Interviewer: The target is a DinB-like domain-containing protein from Flavobacterium.

Target sequence: MDKNIATELDKAMQETISLISSANESDINKVPFKGSWTAAQTARHLIKAGNGMAEMFSTEAPKANREADEKASELKEMLLDFDLKMNSPDFIVPEDKQYNKKELITGTESIRSQTVEVLRNAQLDEIPETEDDNPLKGYTKLELLHFAVYHTQRHNRQIRNILNAL

Starting minibinder: MNKYEVIDAYFERFSKKDPGEFIDSAFLQAFTDVYADEFTEEERKKLLKEALEELENAKTPEEKKKAIQKIRLIRMAMILLYLN

Co-folded model of the target and the binder:
Amino acid sequence: MDKNIATELDKAMQETISLISSANESDINKVPFKGSWTAAQTARHLIKAGNGMAEMFSTEAPKANREADEKASELKEMLLDFDLKMNSPDFIVPEDKQYNKKELITGTESIRSQTVEVLRNAQLDEIPETEDDNPLKGYTKLELLHFAVYHTQRHNRQIRNILNAL
Amino acid sequence: MNKYEVIDAYFERFSKKDPGEFIDSAFLQAFTDVYADEFTEEERKKLLKEALEELENAKTPEEKKKAIQKIRLIRMAMILLYLN
């Protein structure tokens, strides 16, 4: 079970790399329509979301007193419901700038390789200790692994749609 | 209605759901829009702080359920707003 989800994360992050690799520098920085992120901005958002993930998986934390995957389905329902629309308040929009293609690929690959490595031995039934204002407080590492898969898959679909709309 | 009356109505409606029930996407979207658009970051932090205090101070199972559901709804909106 746990190996299957780690494999899905690896696969999802490889898809991010493939999508960015398939387009030239100009296209990844094109806005497809008013109000949309660019493909590059979406890939940058995924890099920001992935920073610290390997550290989280490798940091010892208390074991859950519940089934480790109990809340995975609510994360799936939320993240993979494409009728759920995000209004992007100005403070969450990625920086409005041109991004370097190789830096996005290298950054994504770095997160992917570090995370896959630590997942080999991670204790996924642990609940990381975080501040109360962390949106993900209370999820197990297994549920956070599910979150990472669904979040990456959602944004990969977004990247694909952006590139297809150019 | 002022924005606190609006958001309290969402909390009240959600508090009636069982803890394991899936959240209605339309409801979650509507709550998240109010939470994001009508409240400043400082006000959003205060909403969470107050909900956590409600849980800490809860004396009955019904009070605990209400606080837990409020915190759950706020954190789902935070995921959509900050992490998505």

Designer: The complexes are computer models, so every binding outcome is a prediction rather than a measurement.

Interviewer: How does the binder fare with Phe22 to Met and Leu48 to Gly?

Designer: It scores far below the starting design, which remains our template. Met22 touches target Glu77, as Phe did, but Gly48 gives up the contact with target Asp133. Glycine also tends to destabilize helices, making it the likelier culprit.

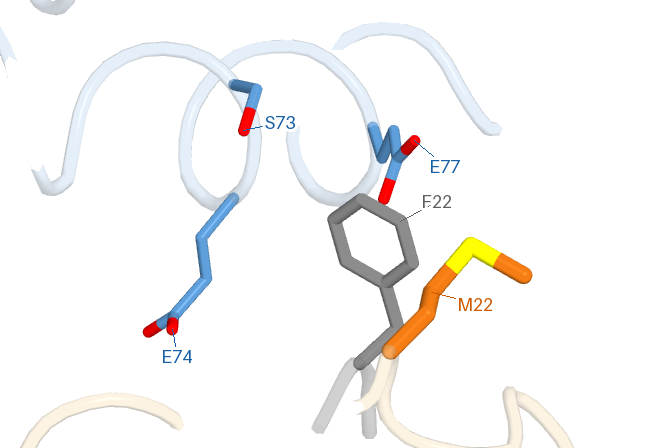
Phe22 to Met near target Ser73, Glu74 and Glu77, with the old side chain gray, the new orange and the target blue. Here and below, any dashes link polar atoms that lie close in one sampled model; the text follows the consensus of the predictions, so the two can differ.

Interviewer: And Phe22 to Met with Met76 to Leu?

Designer: The calculation favors this pair, which becomes the template. Flexible Met22 now reaches target Ser73 and Glu74 as well as Glu77. Leu76 keeps target Glu74 but leaves target Met78, while the backbone of binder Ile23 gains a hydrogen bond to that glutamate. Neither replacement can claim the credit alone.

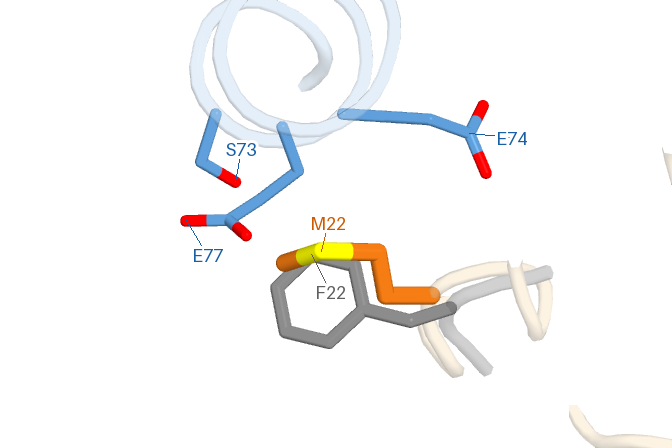
Phe22 to Met beside target Ser73, Glu74 and Glu77.

Interviewer: What about Ile23 to Phe, Leu80 to Ile, Leu81 to Met and Leu83 to Glu?

Designer: That candidate scores far below the template. Phe23 trades target Glu74 for Met78, Ile80 keeps its partners, and Met81 loses target Pro89. Glu83 hydrogen-bonds to target His151 and His155 but abandons Pro135, Leu136 and Phe147. Losing that hydrophobic patch may contribute.

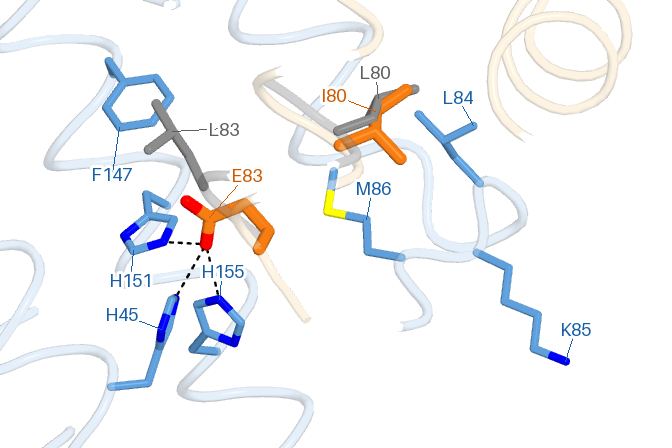
Leu83 to Glu and Leu80 to Ile, with target Leu84, Met86, Phe147, His151 and His155.

Interviewer: Leu76 to Gln?

Designer: It is disfavored by the calculation. Gln76 hydrogen-bonds to target Glu74 and touches target Met78, but binder Ile23 loses its hold on Glu74, and binder Ile79 leaves target Tyr139. The new bond apparently fails to repay those losses.

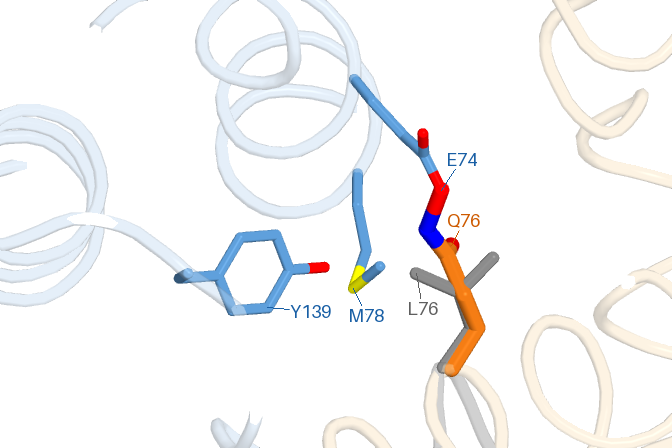
Leu76 to Gln, with target Glu74, Met78 and Tyr139.

Interviewer: What happens with the binder's Met78 to Phe?

Designer: It scores well below the template. Methionine in this helix lies against target Asp133 and Pro135, while phenylalanine retains only Pro135. A rigid ring probably follows that loop less well than a flexible chain.

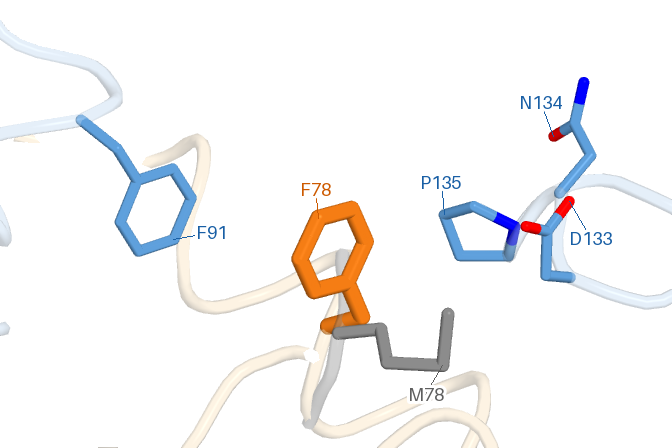
Binder Met78 to Phe beside target Asp133, Asn134 and Pro135.

Interviewer: Ser25 to Val with Ile79 to Leu?

Designer: The calculation disfavors them. Val25 touches target Glu77 and Leu84 but cannot make serine's hydrogen bond to Asp81. Leu79 exchanges target Tyr139 for Phe147. Either the lost bond or the altered fit could be responsible.

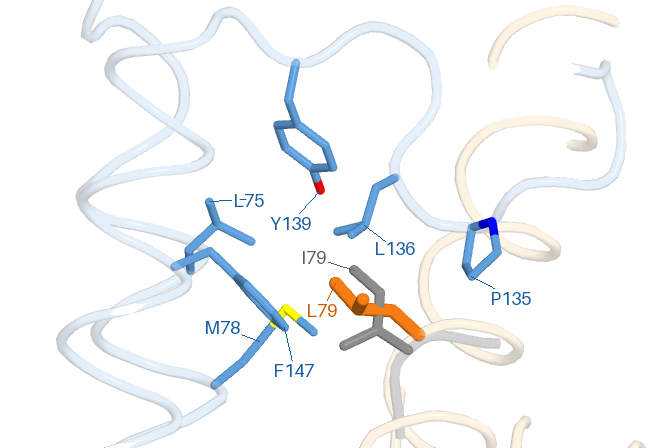
Ile79 to Leu among target Met78, Pro135, Leu136, Tyr139 and Phe147.

Interviewer: And Gln29 to Arg?

Designer: It scores about level, and the template stays. Arg29 keeps target Leu84 but loses the hydrogen bond to the target's Lys85 backbone. A new contact between binder Thr32 and target Met86 may compensate.

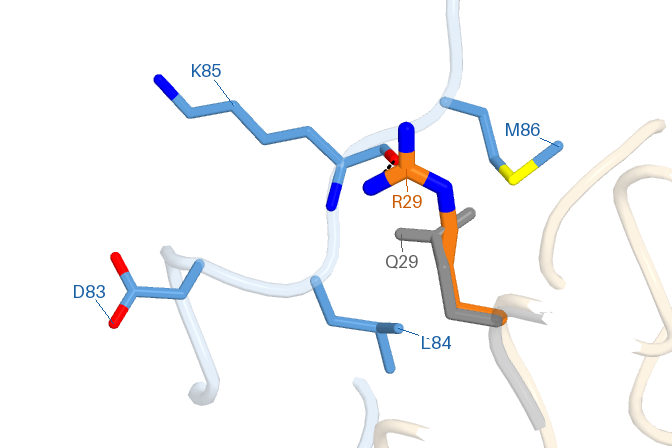
Gln29 to Arg near target Leu84, Lys85 and Met86.

Interviewer: How about Leu83 to Trp?

Designer: This scores below the template. In the binder's terminal loop, tryptophan keeps target Leu136, Phe147 and the backbone bond to His151, and trades Pro135 for Ala49. Binder Met78 also loses target Asp133, suggesting that the bulk disturbs the neighboring fit.

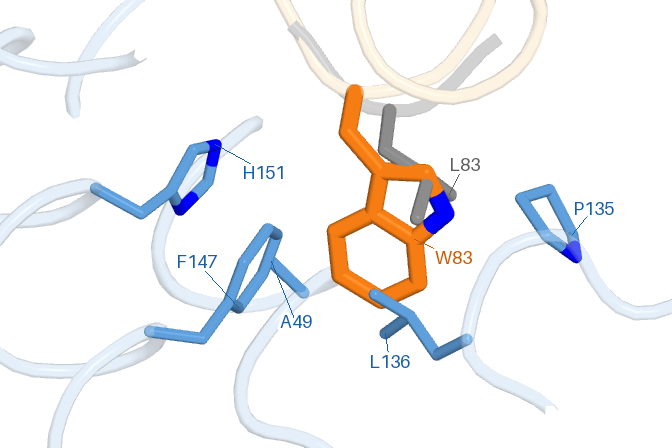
Leu83 to Trp among target Ala49, Pro135, Leu136, Phe147 and His151.

Interviewer: Glu21 to Lys and Leu81 to Met?

Designer: The calculation sees little difference, so neither is kept. Position 21 only grazes target Glu74 with either charge. Met81 moves from target Pro89 to Met86 and Phe91, and nearby gains and losses seem to cancel.

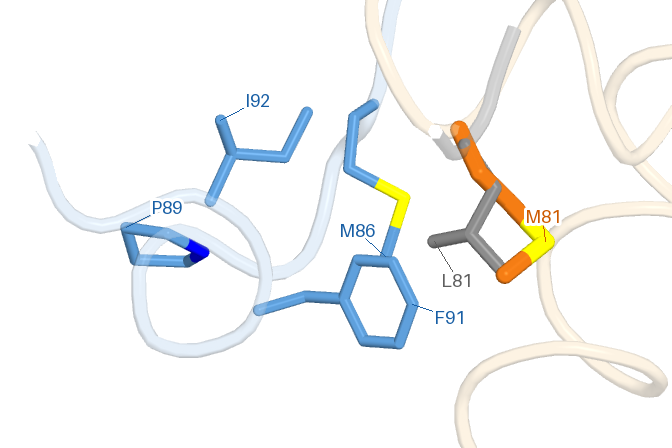
Leu81 to Met near target Met86, Pro89 and Phe91.

Interviewer: What of Gln29 to Leu, Ile79 to Leu, Leu80 to Gln and Leu83 to Val?

Designer: Together they are strongly disfavored. Leu29 has no lasting contact, and polar Gln80 largely leaves the hydrophobic surface of target Met78, Leu84 and Met86. Leu79 adds target Phe147, while the shorter Val83 loses target Pro135 and Leu136. The cost cannot be assigned to any one of them.

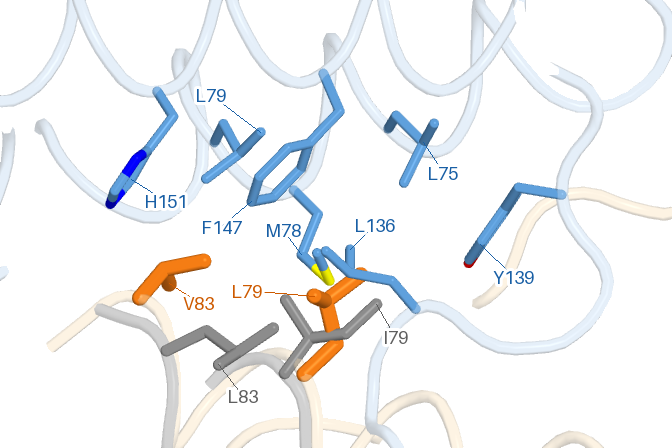
Ile79 to Leu and Leu83 to Val, with target Leu79, Leu136, Phe147 and His151.

Interviewer: Leu52 to Ala with Tyr82 to Glu?

Designer: The pair scores far below the template. Ala52 no longer reaches target Asp132, and Glu82 gives up target Phe91, only brushing His45 and Pro135. A salt bridge appears between binder Lys45 and target Asp133, evidently without making up the difference.

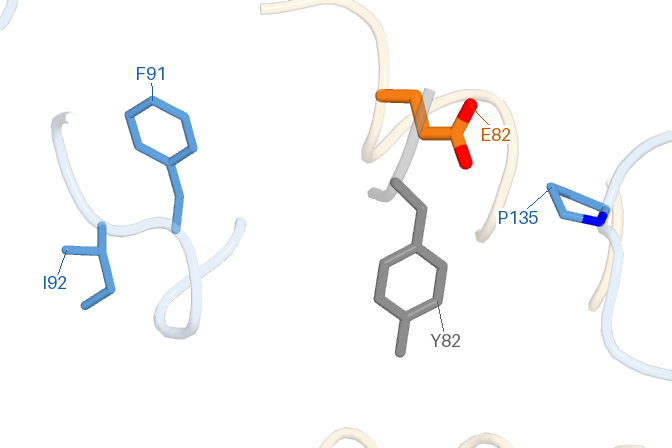
Tyr82 to Glu near target Phe91, Ile92 and Pro135.

Interviewer: And Tyr82 to Glu alone?

Designer: It scores above the template and takes its place. The backbone at 82 hydrogen-bonds to target His45, and binder Ala36 and Arg44 take over the contact with target Phe91. Removing the ring may let the partners settle differently. This also implicates Ala52 in the previous drop.

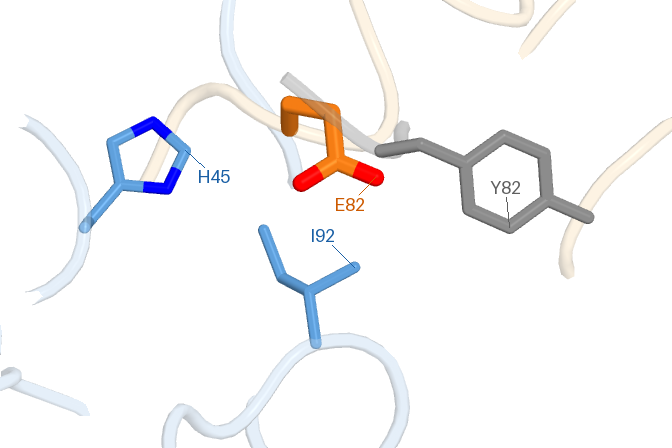
Tyr82 to Glu near target His45 and Ile92, with the old binder laid onto the new pose.

Interviewer: Leu83 to Ala?

Designer: The calculation strongly disfavors it. In the current template, Leu83 rests against target Leu79 and Arg154 and shares a backbone hydrogen bond with target Met86. Alanine has only a backbone bond to Arg154. With tryptophan also disfavored, the site seems to suit a medium-sized hydrophobic group.

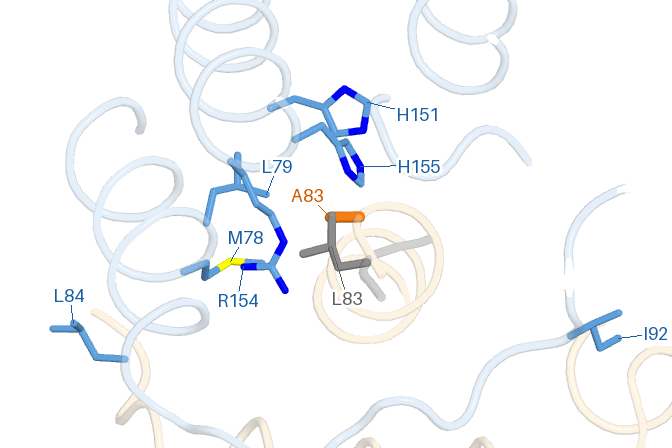
Leu83 to Ala among target Leu79, His151, Arg154 and His155.

Interviewer: What about Ser25 to Asn, Leu81 to Met, Glu82 to Met and Asn84 to Gln?

Designer: This candidate is favored and becomes the template. Asn25 keeps the bond to target Asp81, adds one to the Glu77 backbone and touches Leu84. Met81 retains target Met86 and Phe91, while Met82 trades the bond to target His45 for contact with Pro135. The longer Gln84 keeps its bonds to target Gly35 and Gln158 and adds bonds to Trp37 and, through its backbone, Arg154. The richer polar network plausibly helps, though no replacement is isolated.

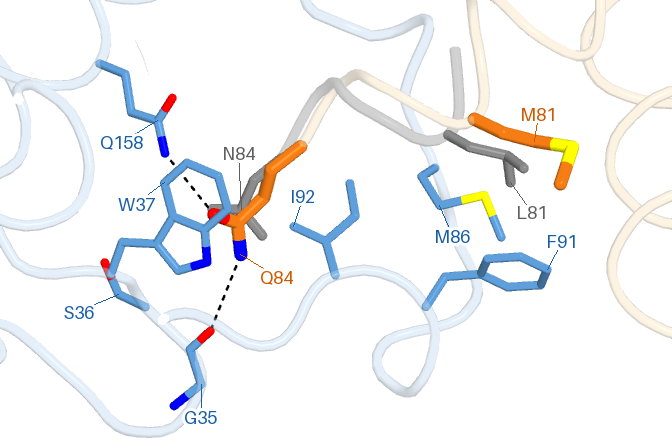
Asn84 to Gln and Leu81 to Met, with target Gly35, Trp37, Met86, Phe91 and Gln158.

Interviewer: Ile23 to Asn, Ala36 to Glu, Arg75 to Asp and Leu76 to Ile?

Designer: They score far below the template, and the model cannot place the binder reliably, so the new contacts are unknown. In the template, Ile23 and Leu76 touch target Glu74, Ala36 meets target Met86 and Phe91, and Arg75 bonds to the target's Asp132 backbone. Negative charges beside a hydrophobic patch and an acidic loop could be costly.

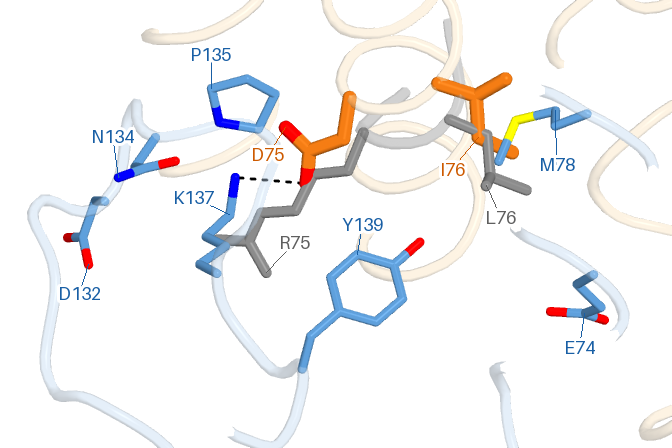
Arg75 to Asp and Leu76 to Ile, with target Glu74, Met78, Asp132 and Lys137.

Interviewer: Which design is best overall?

Designer: The current template, which scores far above the start and has a confidently predicted interface. It carries Met22, Asn25, Leu76, Met81, Met82 and Gln84.

Final sequence: MNKYEVIDAYFERFSKKDPGEMIDNAFLQAFTDVYADEFTEEERKKLLKEALEELENAKTPEEKKKAIQKIRLIRLAMILMMLQ

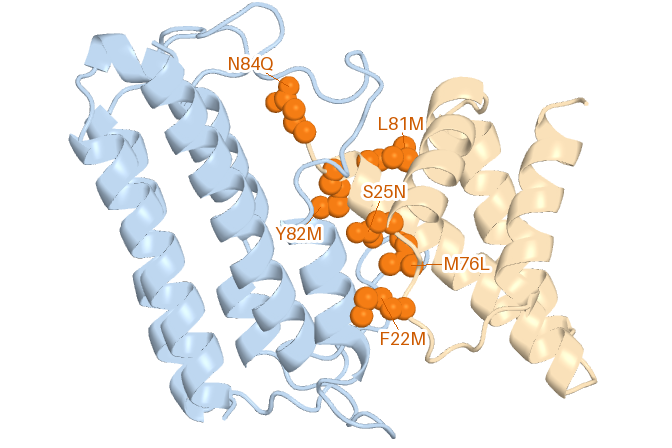
The whole final complex, with the target pale blue, the binder pale orange and side chains that differ from the start as orange spheres.

Interviewer: What does this target want from a binder?

Designer: The predictions favor a largely hydrophobic helix with polar contacts around it. Single replacements give the clearest evidence: the binder does better with leucine than glutamine at 76, with flexible methionine at 78 against target Asp133 and Pro135, and with medium-sized leucine at 83. Position 82 does better without tyrosine.

Combined replacements suggest, less firmly, keeping Leu48 and Leu52 against the target's acidic loop, Ile79 and Leu80 on its hydrophobic surface, and Met22 and Ile23 beside target Glu74. They also support a hydrogen-bond donor at 25 for target Asp81, and Gln84 reaching target Trp37 and Gln158.

The predictions argue against aromatic rings at binder positions 78 and 83, trimming the leucines at 48, 52 or 83, and probably acidic residues at 36 and 75. They also warn against gaining a hydrogen bond at the expense of an existing close fit.